The target is a DUF2218 domain-containing protein from Actinomycetes.

Target sequence: MATDAPARYAKQLGSHLGRRLTVVNEDSATRILFDGGECRLVCGDNALHMYASGSSEEVLDRIEDVVGRHLERFGARAGLVVNWVR

Starting antibody Fv, with each chain numbered sequentially: VH: QVQLQQSGAELMKPGASVKISCKATGYSLTKYWTAWVKQRPGHGLEWIGEIYPANGKTNYNEKFKGKATFTADTSSNTAYMQLSSLTSEDSAVYYCARVGTFLSEDYYWGQGTTLTVSS VL: DIQMTQTTSSLSASLGDRVTISCRASQDIVSELNWYQQKPDGTVKLLIYYAKFLQSGVPSRFSGSGSGTDYSLTISNLEQEDIATYFCQQEYSDTETFGGGTKLEIK

The two are predicted to dock like this:
């Protein structure tokens, strides 16, 4: 996800999803723990890198959908787009 | 099997307080938020708030602040809601529910507890 | 607070019909919406979570759709046991709210 504010979106996503999910803040990443998988958020230069993993293709699809929809909602005014690659 | 067993019906007088229990079986209360919901005829469902028993954190609907107080006893795996200064407006069915997560099908409701407040 | 509006308070349909129950949020809730069935005896069951995922044990004739502010529950091939009140609920905000409910009757 291309953005000039990757840390802000990572914090915003972690705060929102952290109401129900375990969020682990590491020095270089934010990890969001789902049942059967996780999403790791890493701030890059003008980008937020997102790494999803899951116990099945179905779980992985759901994690990508949840994370992607929320980030696009948070970045709607900036026209943010999330694309997943496998 | 996940189950939430609520305490029985209560008949109370105005001004009193009542404590409704919600005993969880099949899972640990410390792993989930527990929500409380009010239902009166003609008023639909109203979310009262929730508690996370592992650390005691609560969120209350502003409408119910001062009316409802949530506690939990993790040793008995039981959540509680106390309603204070009862009025006829508090007559309702009250539900507890396990709150799920975005990818979890873990929404389980108790059977409901009928509270009647009358003089 | 996020207001959840179910404009249809009651609905009458025939066995075998397809019905759609609508739910509108006062702001974008990012698909954080659940559908519940409350039977006449007061029993409440989750049908759909995250707007579109079917709860385990719920018949496939139930489906959810929508995004943003507009969401729908569709019941295909109505059966007698589908007599119930259907509620939507948002979980996006810290204060969760329910729609007013849609009572389904079979004529």
């Amino acid at each position: 996800m291309a953005t000039d504010a990757p840390a802000r979106y990572a914090k915003q996503l972690g705060s929102h999803l952290g109401r129900r999910l375990t969020v682990v803040n590491e020095d270089s990443a934010t990890r969001i723990l789902f049942d059967g998988g996780e999403c790791r958020l890493v701030c890059g230069d003008n980008a937020l890198h997102m790494y999803a993993s899951g116990s099945s293709e179905e779980v992985l699809d759901r994690i990508e959908d949840v994370v992607g929809r929320h980030l696009e909602r948070f970045g709607a005014r900036a026209g943010l787009v999330v694309n997943w690659v496998r | 099997q996940v189950q939430l067993q609520q305490s029985g019906a209560e008949l109370m007088k105005p001004g009193a307080s009542v404590k409704i229990s919600c005993k969880a079986t099949g899972y640990s209360l410390t792993k989930y938020w527990t929500a409380w919901v009010k239902q009166r005829p003609g008023h639909g469902l109203e979310w009262i708030g929730e508690i996370y028993p592992a650390n005691g954190k609560t969120n209350y609907n502003e409408k119910f602040k001062g009316k409802a107080t949530f506690t939990a006893d993790t040793s008995s795996n039981t959540a509680y809601m106390q309603l204070s200064s009862l009025t006829s407006e508090d007559s309702a069915v009250y539900y507890c529910a396990r709150v799920g997560t975005f990818l979890s099908e873990d929404y389980y409701w108790g059977q409901g507890t009928t509270l009647t407040v009358s003089s | 607070d996020i207001q959840m509006t179910q404009t249809t308070s009651s609905l009458s349909a025939s066995l075998g019909d397809r019905v759609t129950i609508s739910c509108r949020a006062s702001q974008d809730i990012v698909s954080e919406l659940n559908w519940y069935q409350q039977k006449p005896d007061g029993t409440v069951k989750l049908l759909i979570y995250y707007a579109k995922f079917l709860q385990s044990g719920v018949p496939s004739r139930f489906s959810g759709s929508g995004s943003g502010t507009d969401y729908s529950l569709t019941i295909s091939n109505l059966e007698q046991e589908d007599i119930a009140t259907y509620f939507c609920q948002q979980e996006y905000s810290d204060t969760e709210t329910f729609g007013g409910g849609t009572k389904l009757e079979i004529k």

Nothing here has been measured; all structures and effects on binding are a model's predictions.

## Candidate 1: light Lys52Phe and Tyr92Ile

Swapped into the starting design, light Lys52Phe and Tyr92Ile severely impair predicted binding. Lys52 originally forms a salt bridge with target Asp65, while Tyr92 rests against target His16. The pair removes both a charge and an aromatic ring, but with no reliable structure for the variant, neither loss can be singled out. The starting design stays.

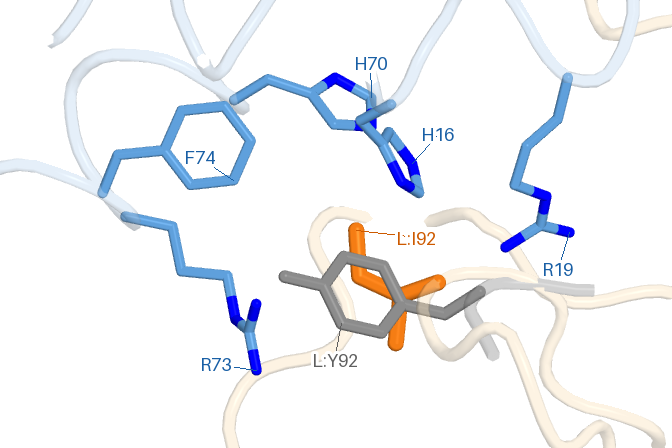
Light Tyr92Ile near target His16, Arg19 and His70, with the old side chain gray, the new one orange and target residues blue. In every panel, a dashed line is a polar contact in that particular model; the description keeps to bonds found in a majority of the models.

## Candidate 2: light Tyr50Phe and Tyr92Phe

In the light Tyr50Phe and Tyr92Phe variant, predicted recognition of the target is about the same. Phe50 still covers target Val66 and His70, adding Asp65 and Arg69. Phe92 retains the contact with target His16 and the backbone hydrogen bond to Arg19. Both hydroxyls look dispensable, but the pair is not adopted.

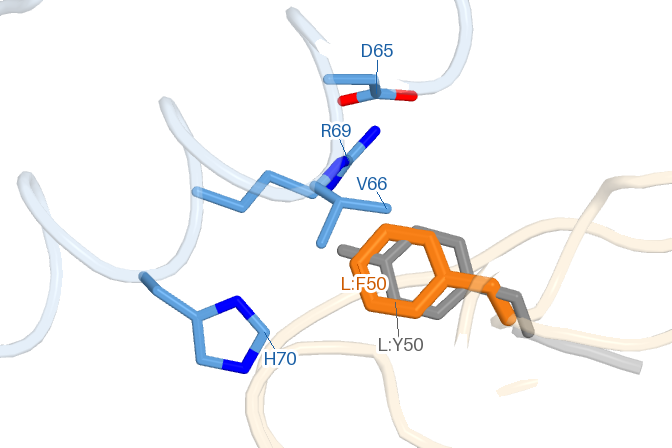
Light Tyr50Phe beside target Asp65, Val66, Arg69 and His70.

## Candidate 3: light Phe53Tyr

For modelled binding, light Phe53Tyr is neutral. The ring stays against target Arg62, and its new hydroxyl hydrogen-bonds to target Asp65. That bond may only repay the cost of displacing water, and Phe53 remains.

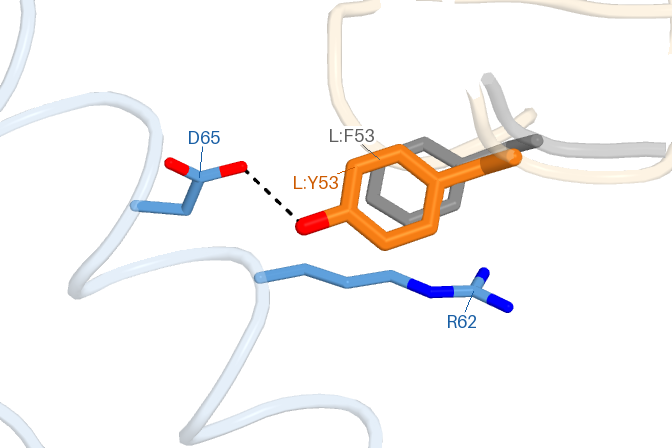
Light Phe53Tyr with target Arg62 and Asp65.

## Candidate 4: heavy Gly100Asn and Phe102Leu

Given heavy Gly100Asn and Phe102Leu, the model expects essentially unaltered binding. Position 100 only grazes target Arg20 either way. Leu102 merely brushes target Leu17, Leu21 and Val66, where phenylalanine sat closely, so the ring seems not to be essential. Neither substitution is kept.

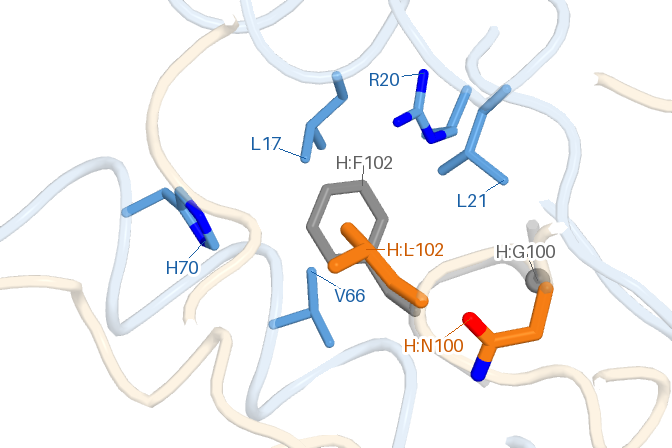
Heavy Phe102Leu and Gly100Asn near target Leu17, Arg20, Leu21 and Val66.

## Candidate 5: light Lys52Tyr

Placed in the best design so far, light Lys52Tyr does not appreciably alter predicted binding. Lysine pairs with target Asp65 but sits near the like charge of Arg69. Tyrosine gives up the salt bridge and instead lies against that arginine, hydrogen-bonding to it, while light Glu32 loses its bridge to target Arg19. Gains and losses plausibly cancel, and Lys52 stays.

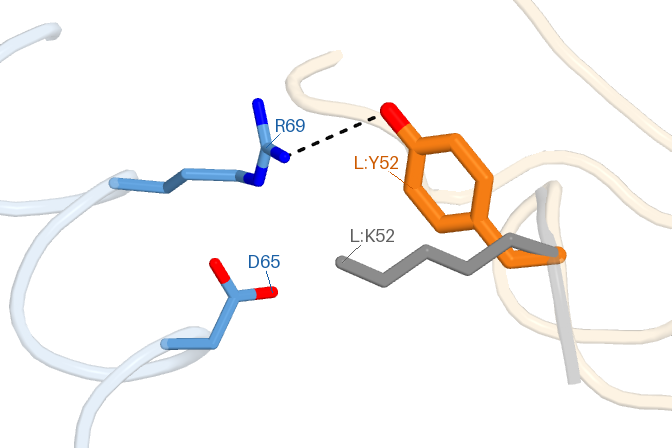
Light Lys52Tyr with target Asp65 and Arg69.

## Candidate 6: light Tyr50Ile

In the light Tyr50Ile variant, computed recognition is poorer. Tyrosine lies across target Val66 and His70, whereas isoleucine scarcely reaches that helix. Light Val30 gains a backbone hydrogen bond to target Arg69, and light Lys52 no longer sits near that charge, but these apparently cannot replace the ring. Tyr50 is retained.

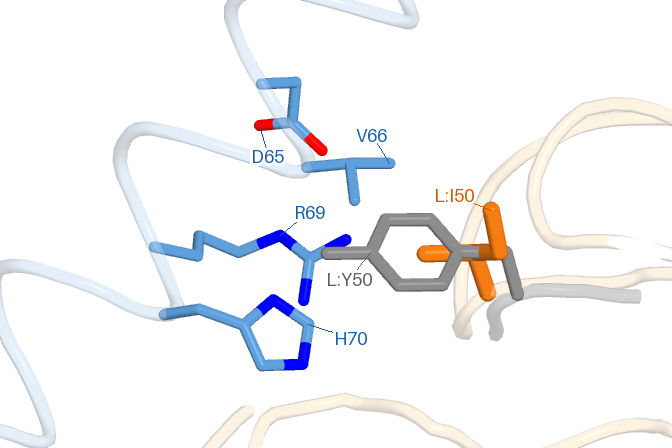
Light Tyr50Ile beside target Asp65, Val66, Arg69 and His70.

## Candidate 7: heavy Thr101Trp and light Val30Asp

For predicted binding, heavy Thr101Trp with light Val30Asp is strongly detrimental, and both are dropped. Thr101 normally touches target Arg20 and Leu21, and Val30 nestles among target Arg69, His70 and Arg73. Tryptophan may be too bulky, or aspartate costly to bury even near arginines; the variant's placement is too uncertain to say.

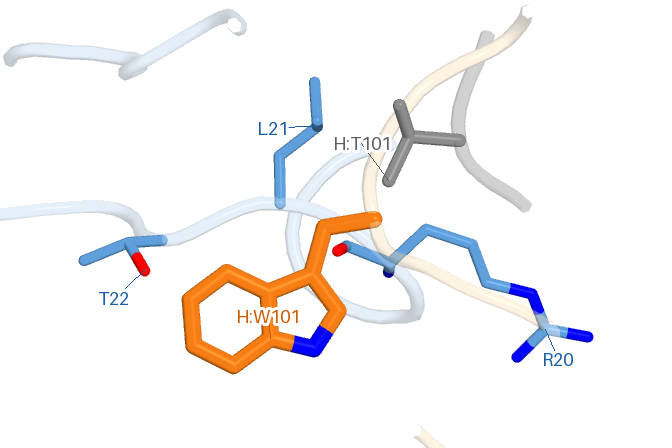
Heavy Thr101Trp laid onto the earlier design's pose, with target Arg20, Leu21 and Thr22.

## Candidate 8: light Ser93Ala

Given light Ser93Ala, expected binding is much the same. This position hydrogen-bonds to target Arg19 through its backbone, which alanine does equally well. Serine stays.

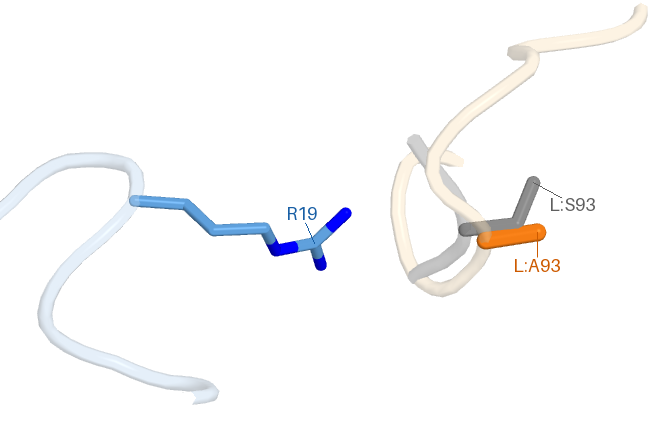
Light Ser93Ala with target Arg19.

## Candidate 9: light Val30Trp

Swapped into the best design so far, light Val30Trp sharply weakens predicted binding and is discarded. Valine fits against target Arg69, His70 and Arg73, but the tryptophan variant finds no dependable binding mode. There is probably too little room for an indole.

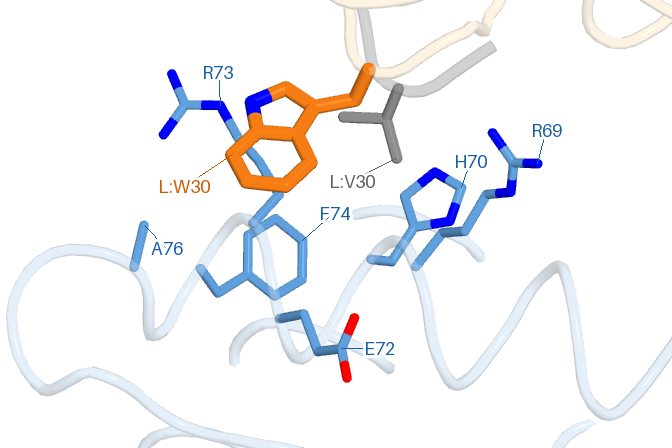
Light Val30Trp laid onto the earlier design's pose, near target Arg69, His70 and Arg73.

## Candidate 10: heavy Val99Asp and light Val30Ser

In the variant with heavy Val99Asp and light Val30Ser, modelled recognition is far poorer. Val99 normally leans on target Arg20, and Val30 on the helix around target His70. Making both polar may sacrifice nonpolar packing, though the new contacts cannot be assigned. Both valines stay.

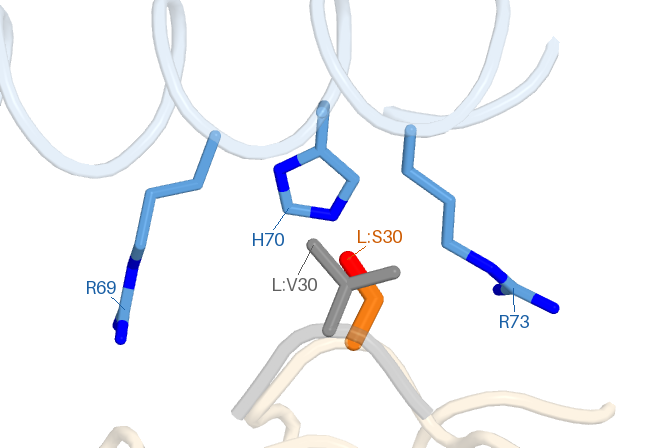
Light Val30Ser with target Arg69, His70 and Arg73.

## Candidate 11: heavy Leu103Ile and light Tyr50Arg

For computed binding, heavy Leu103Ile with light Tyr50Arg is detrimental and is not kept. Leu103 sits against target Phe34, Arg62, Ile63 and Val66, and Tyr50 shares that valine. Altered branching could spoil the fit, and losing the ring could hurt as in candidate 6, but no trustworthy structure distinguishes these possibilities.

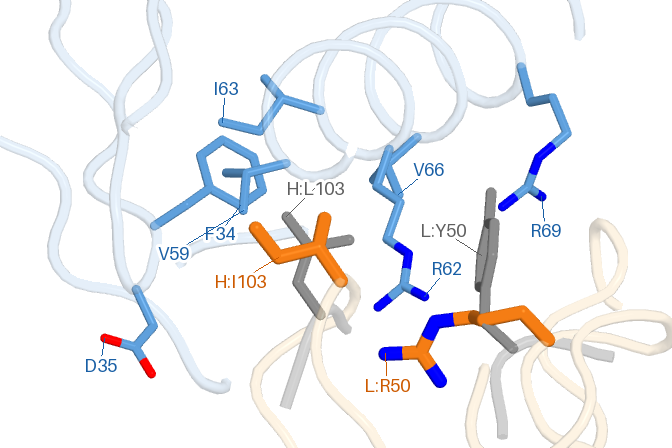
Heavy Leu103Ile and light Tyr50Arg near target Phe34, Arg62, Ile63, Val66 and Arg69.

## Candidate 12: light Tyr92His

Given light Tyr92His, the model expects greatly diminished binding. Tyrosine contacts target His16 while its backbone holds target Arg19; with histidine, the complex cannot be placed reliably. A smaller, more polar ring seems a poor substitute, which suggests that Ile92 may also have hurt candidate 1. The starting design remains the best so far.

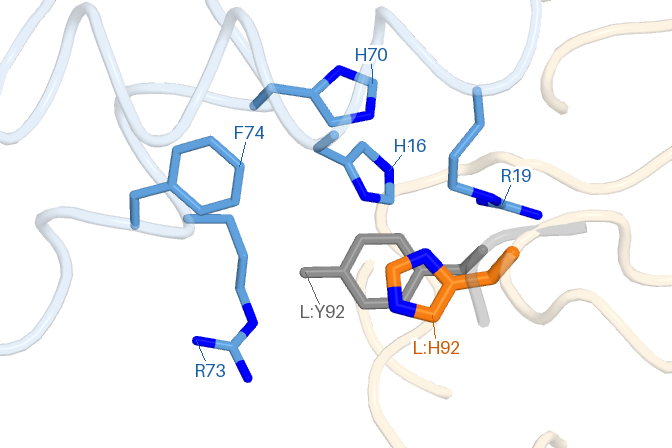
Light Tyr92His near target His16, Arg19 and His70.

## Candidate 13: heavy Phe102Ile

Introduced into the best design so far, heavy Phe102Ile boosts predicted binding and is carried forward. Isoleucine keeps target Leu21 and Val66 but releases Leu17, and light Glu32 loses its salt bridge to target Arg19. The contacts alone do not explain the gain. A beta-branched shape may suit this hydrophobic patch better than phenylalanine or leucine.

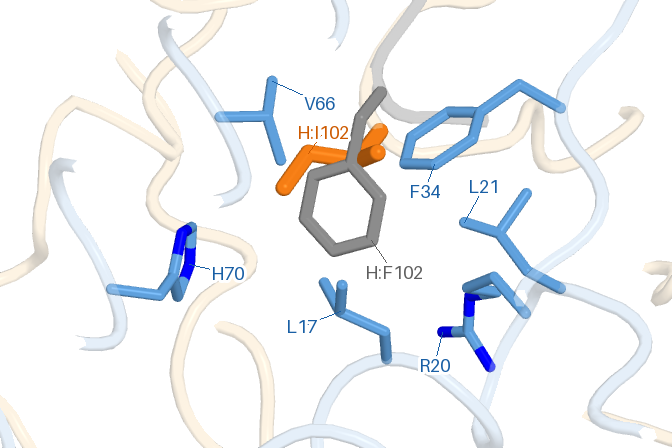
Heavy Phe102Ile near target Leu17, Leu21, Phe34 and Val66.

## Candidate 14: light Ser31Asn

In the light Ser31Asn variant, predicted recognition is better. In the design carrying heavy Ile102, serine hardly reaches target Arg69, whereas asparagine settles against it. The extra reach probably accounts for the gain, and Asn31 is kept.

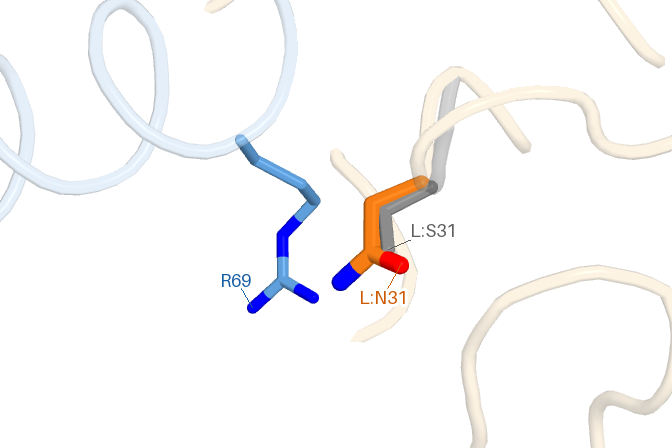
Light Ser31Asn with target Arg69.

## Candidate 15: light Phe53Tyr

For modelled binding in this updated background, light Phe53Tyr is again neutral. It keeps target Arg62 and adds the hydrogen bond to Asp65, while light Tyr50 picks up target His70. These additions bring no clear benefit, so Phe53 stays.

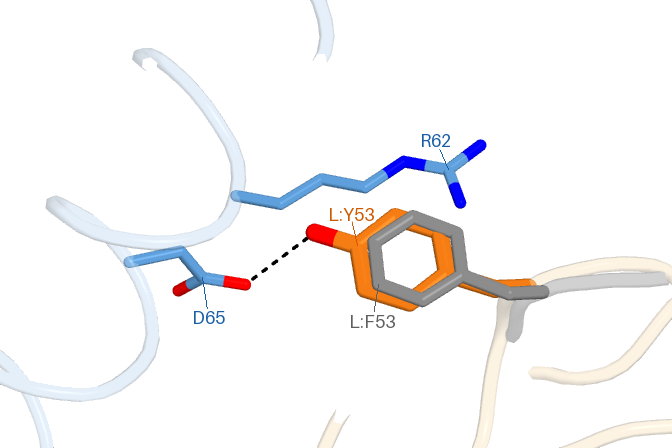
Light Phe53Tyr beside target Arg62 and Asp65.

## Candidate 16: light Ser93Gly

Given light Ser93Gly, expected binding is about unchanged. The backbone hydrogen bond to target Arg19 survives without any side chain, consistent with the alanine result. The substitution is not adopted.

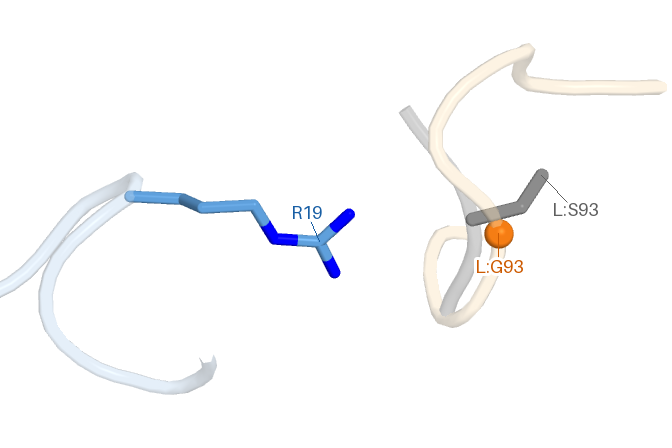
Light Ser93Gly with target Arg19.

## Candidate 17: light Val30Ala and Tyr92Phe

Swapped into the best design so far, light Val30Ala and Tyr92Phe improve predicted binding, and both are kept. Ala30 preserves valine's contacts, while Phe92 now reaches target His70, Arg73 and Phe74 as well as His16. Target Arg73 trades its salt bridge with light Asp28 for hydrogen bonds to that residue's backbone and to light Gln27.

Alanine may make room for the ring to settle, since Phe92 lacked these contacts in candidate 2. The backgrounds differ, however, and neither substitution is tested alone.

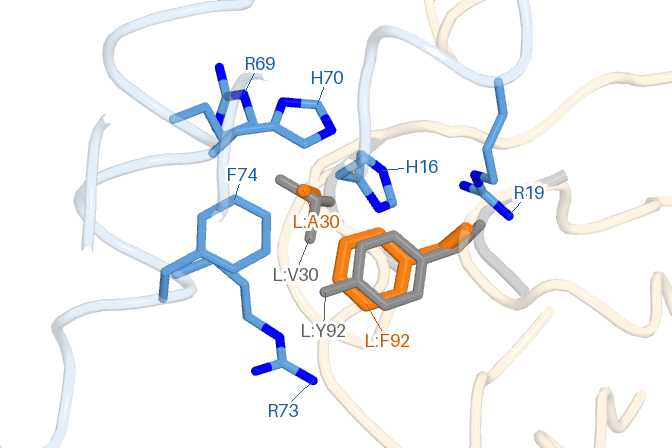
Light Tyr92Phe and Val30Ala near target His16, Arg69, His70, Arg73 and Phe74.

## Candidate 18: light Phe53Glu and Phe92Leu

In the light Phe53Glu and Phe92Leu variant, computed recognition is far poorer. One ring is lost from target Arg62 and another from the site around target His16 and Phe74, leaving no credible docking. Earlier results make position 92 a suspect, but Glu53 may contribute. Both are rejected.

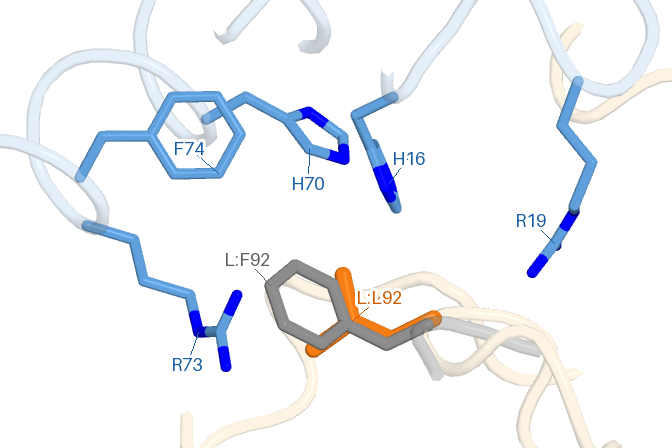
Light Phe92Leu near target His16, His70, Arg73 and Phe74.

## The resulting design

The best design overall is candidate 17, carrying heavy Phe102Ile and light Val30Ala, Ser31Asn and Tyr92Phe. It is predicted to bind far better than the starting design, with a confidently modelled interface.

Final sequence: VH: QVQLQQSGAELMKPGASVKISCKATGYSLTKYWTAWVKQRPGHGLEWIGEIYPANGKTNYNEKFKGKATFTADTSSNTAYMQLSSLTSEDSAVYYCARVGTILSEDYYWGQGTTLTVSS VL: DIQMTQTTSSLSASLGDRVTISCRASQDIANELNWYQQKPDGTVKLLIYYAKFLQSGVPSRFSGSGSGTDYSLTISNLEQEDIATYFCQQEFSDTETFGGGTKLEIK

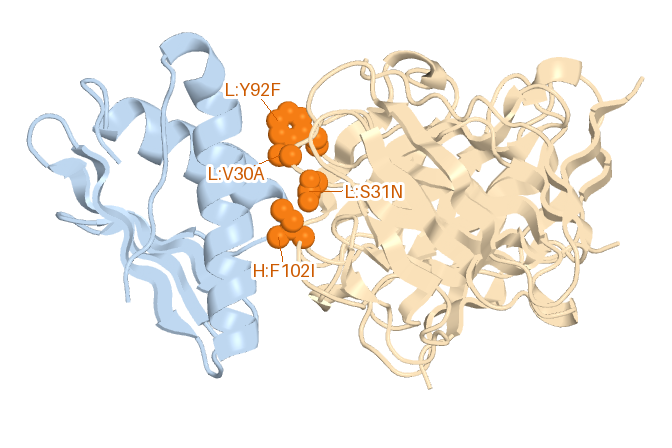
The whole final complex, with the target pale blue, the binder pale orange and side chains that differ from the start as orange spheres.

## What this target wants from a binder

The predictions favor hydrophobic packing against the target's helices, with acidic partners for its Arg19 and Arg20. Heavy Glu50 and light Glu96 pair with target Arg20, which heavy Trp33, Val99 and Thr101 also contact. Light Asp94 and the backbone of light 91 to 93 hold target Arg19, and light Glu32 hydrogen-bonds to target His16 and His70. These acids are never varied, so their importance is inferred from structure alone.

Around target Val66, the favored residues are isoleucine at heavy 102, leucine at heavy 103 and an aromatic ring at light 50. Toward target Arg69, His70 and Arg73, they are a small nonpolar residue at light 30, asparagine at light 31 and a six-membered aromatic ring at light 92, with Ala30 and Phe92 the best pairing tried. Light 52 and 53 tolerate tyrosine, and light 93 alanine or glycine, without predicted gain.

The predictions argue most directly against tryptophan at light 30, isoleucine at light 50 and histidine at light 92. Polar residues at light 30, bulk at heavy 101 and acids at heavy 99 or light 53 also look risky, although each appears only alongside another substitution. A nearby target arginine is not reason enough to replace a packing residue with an acid.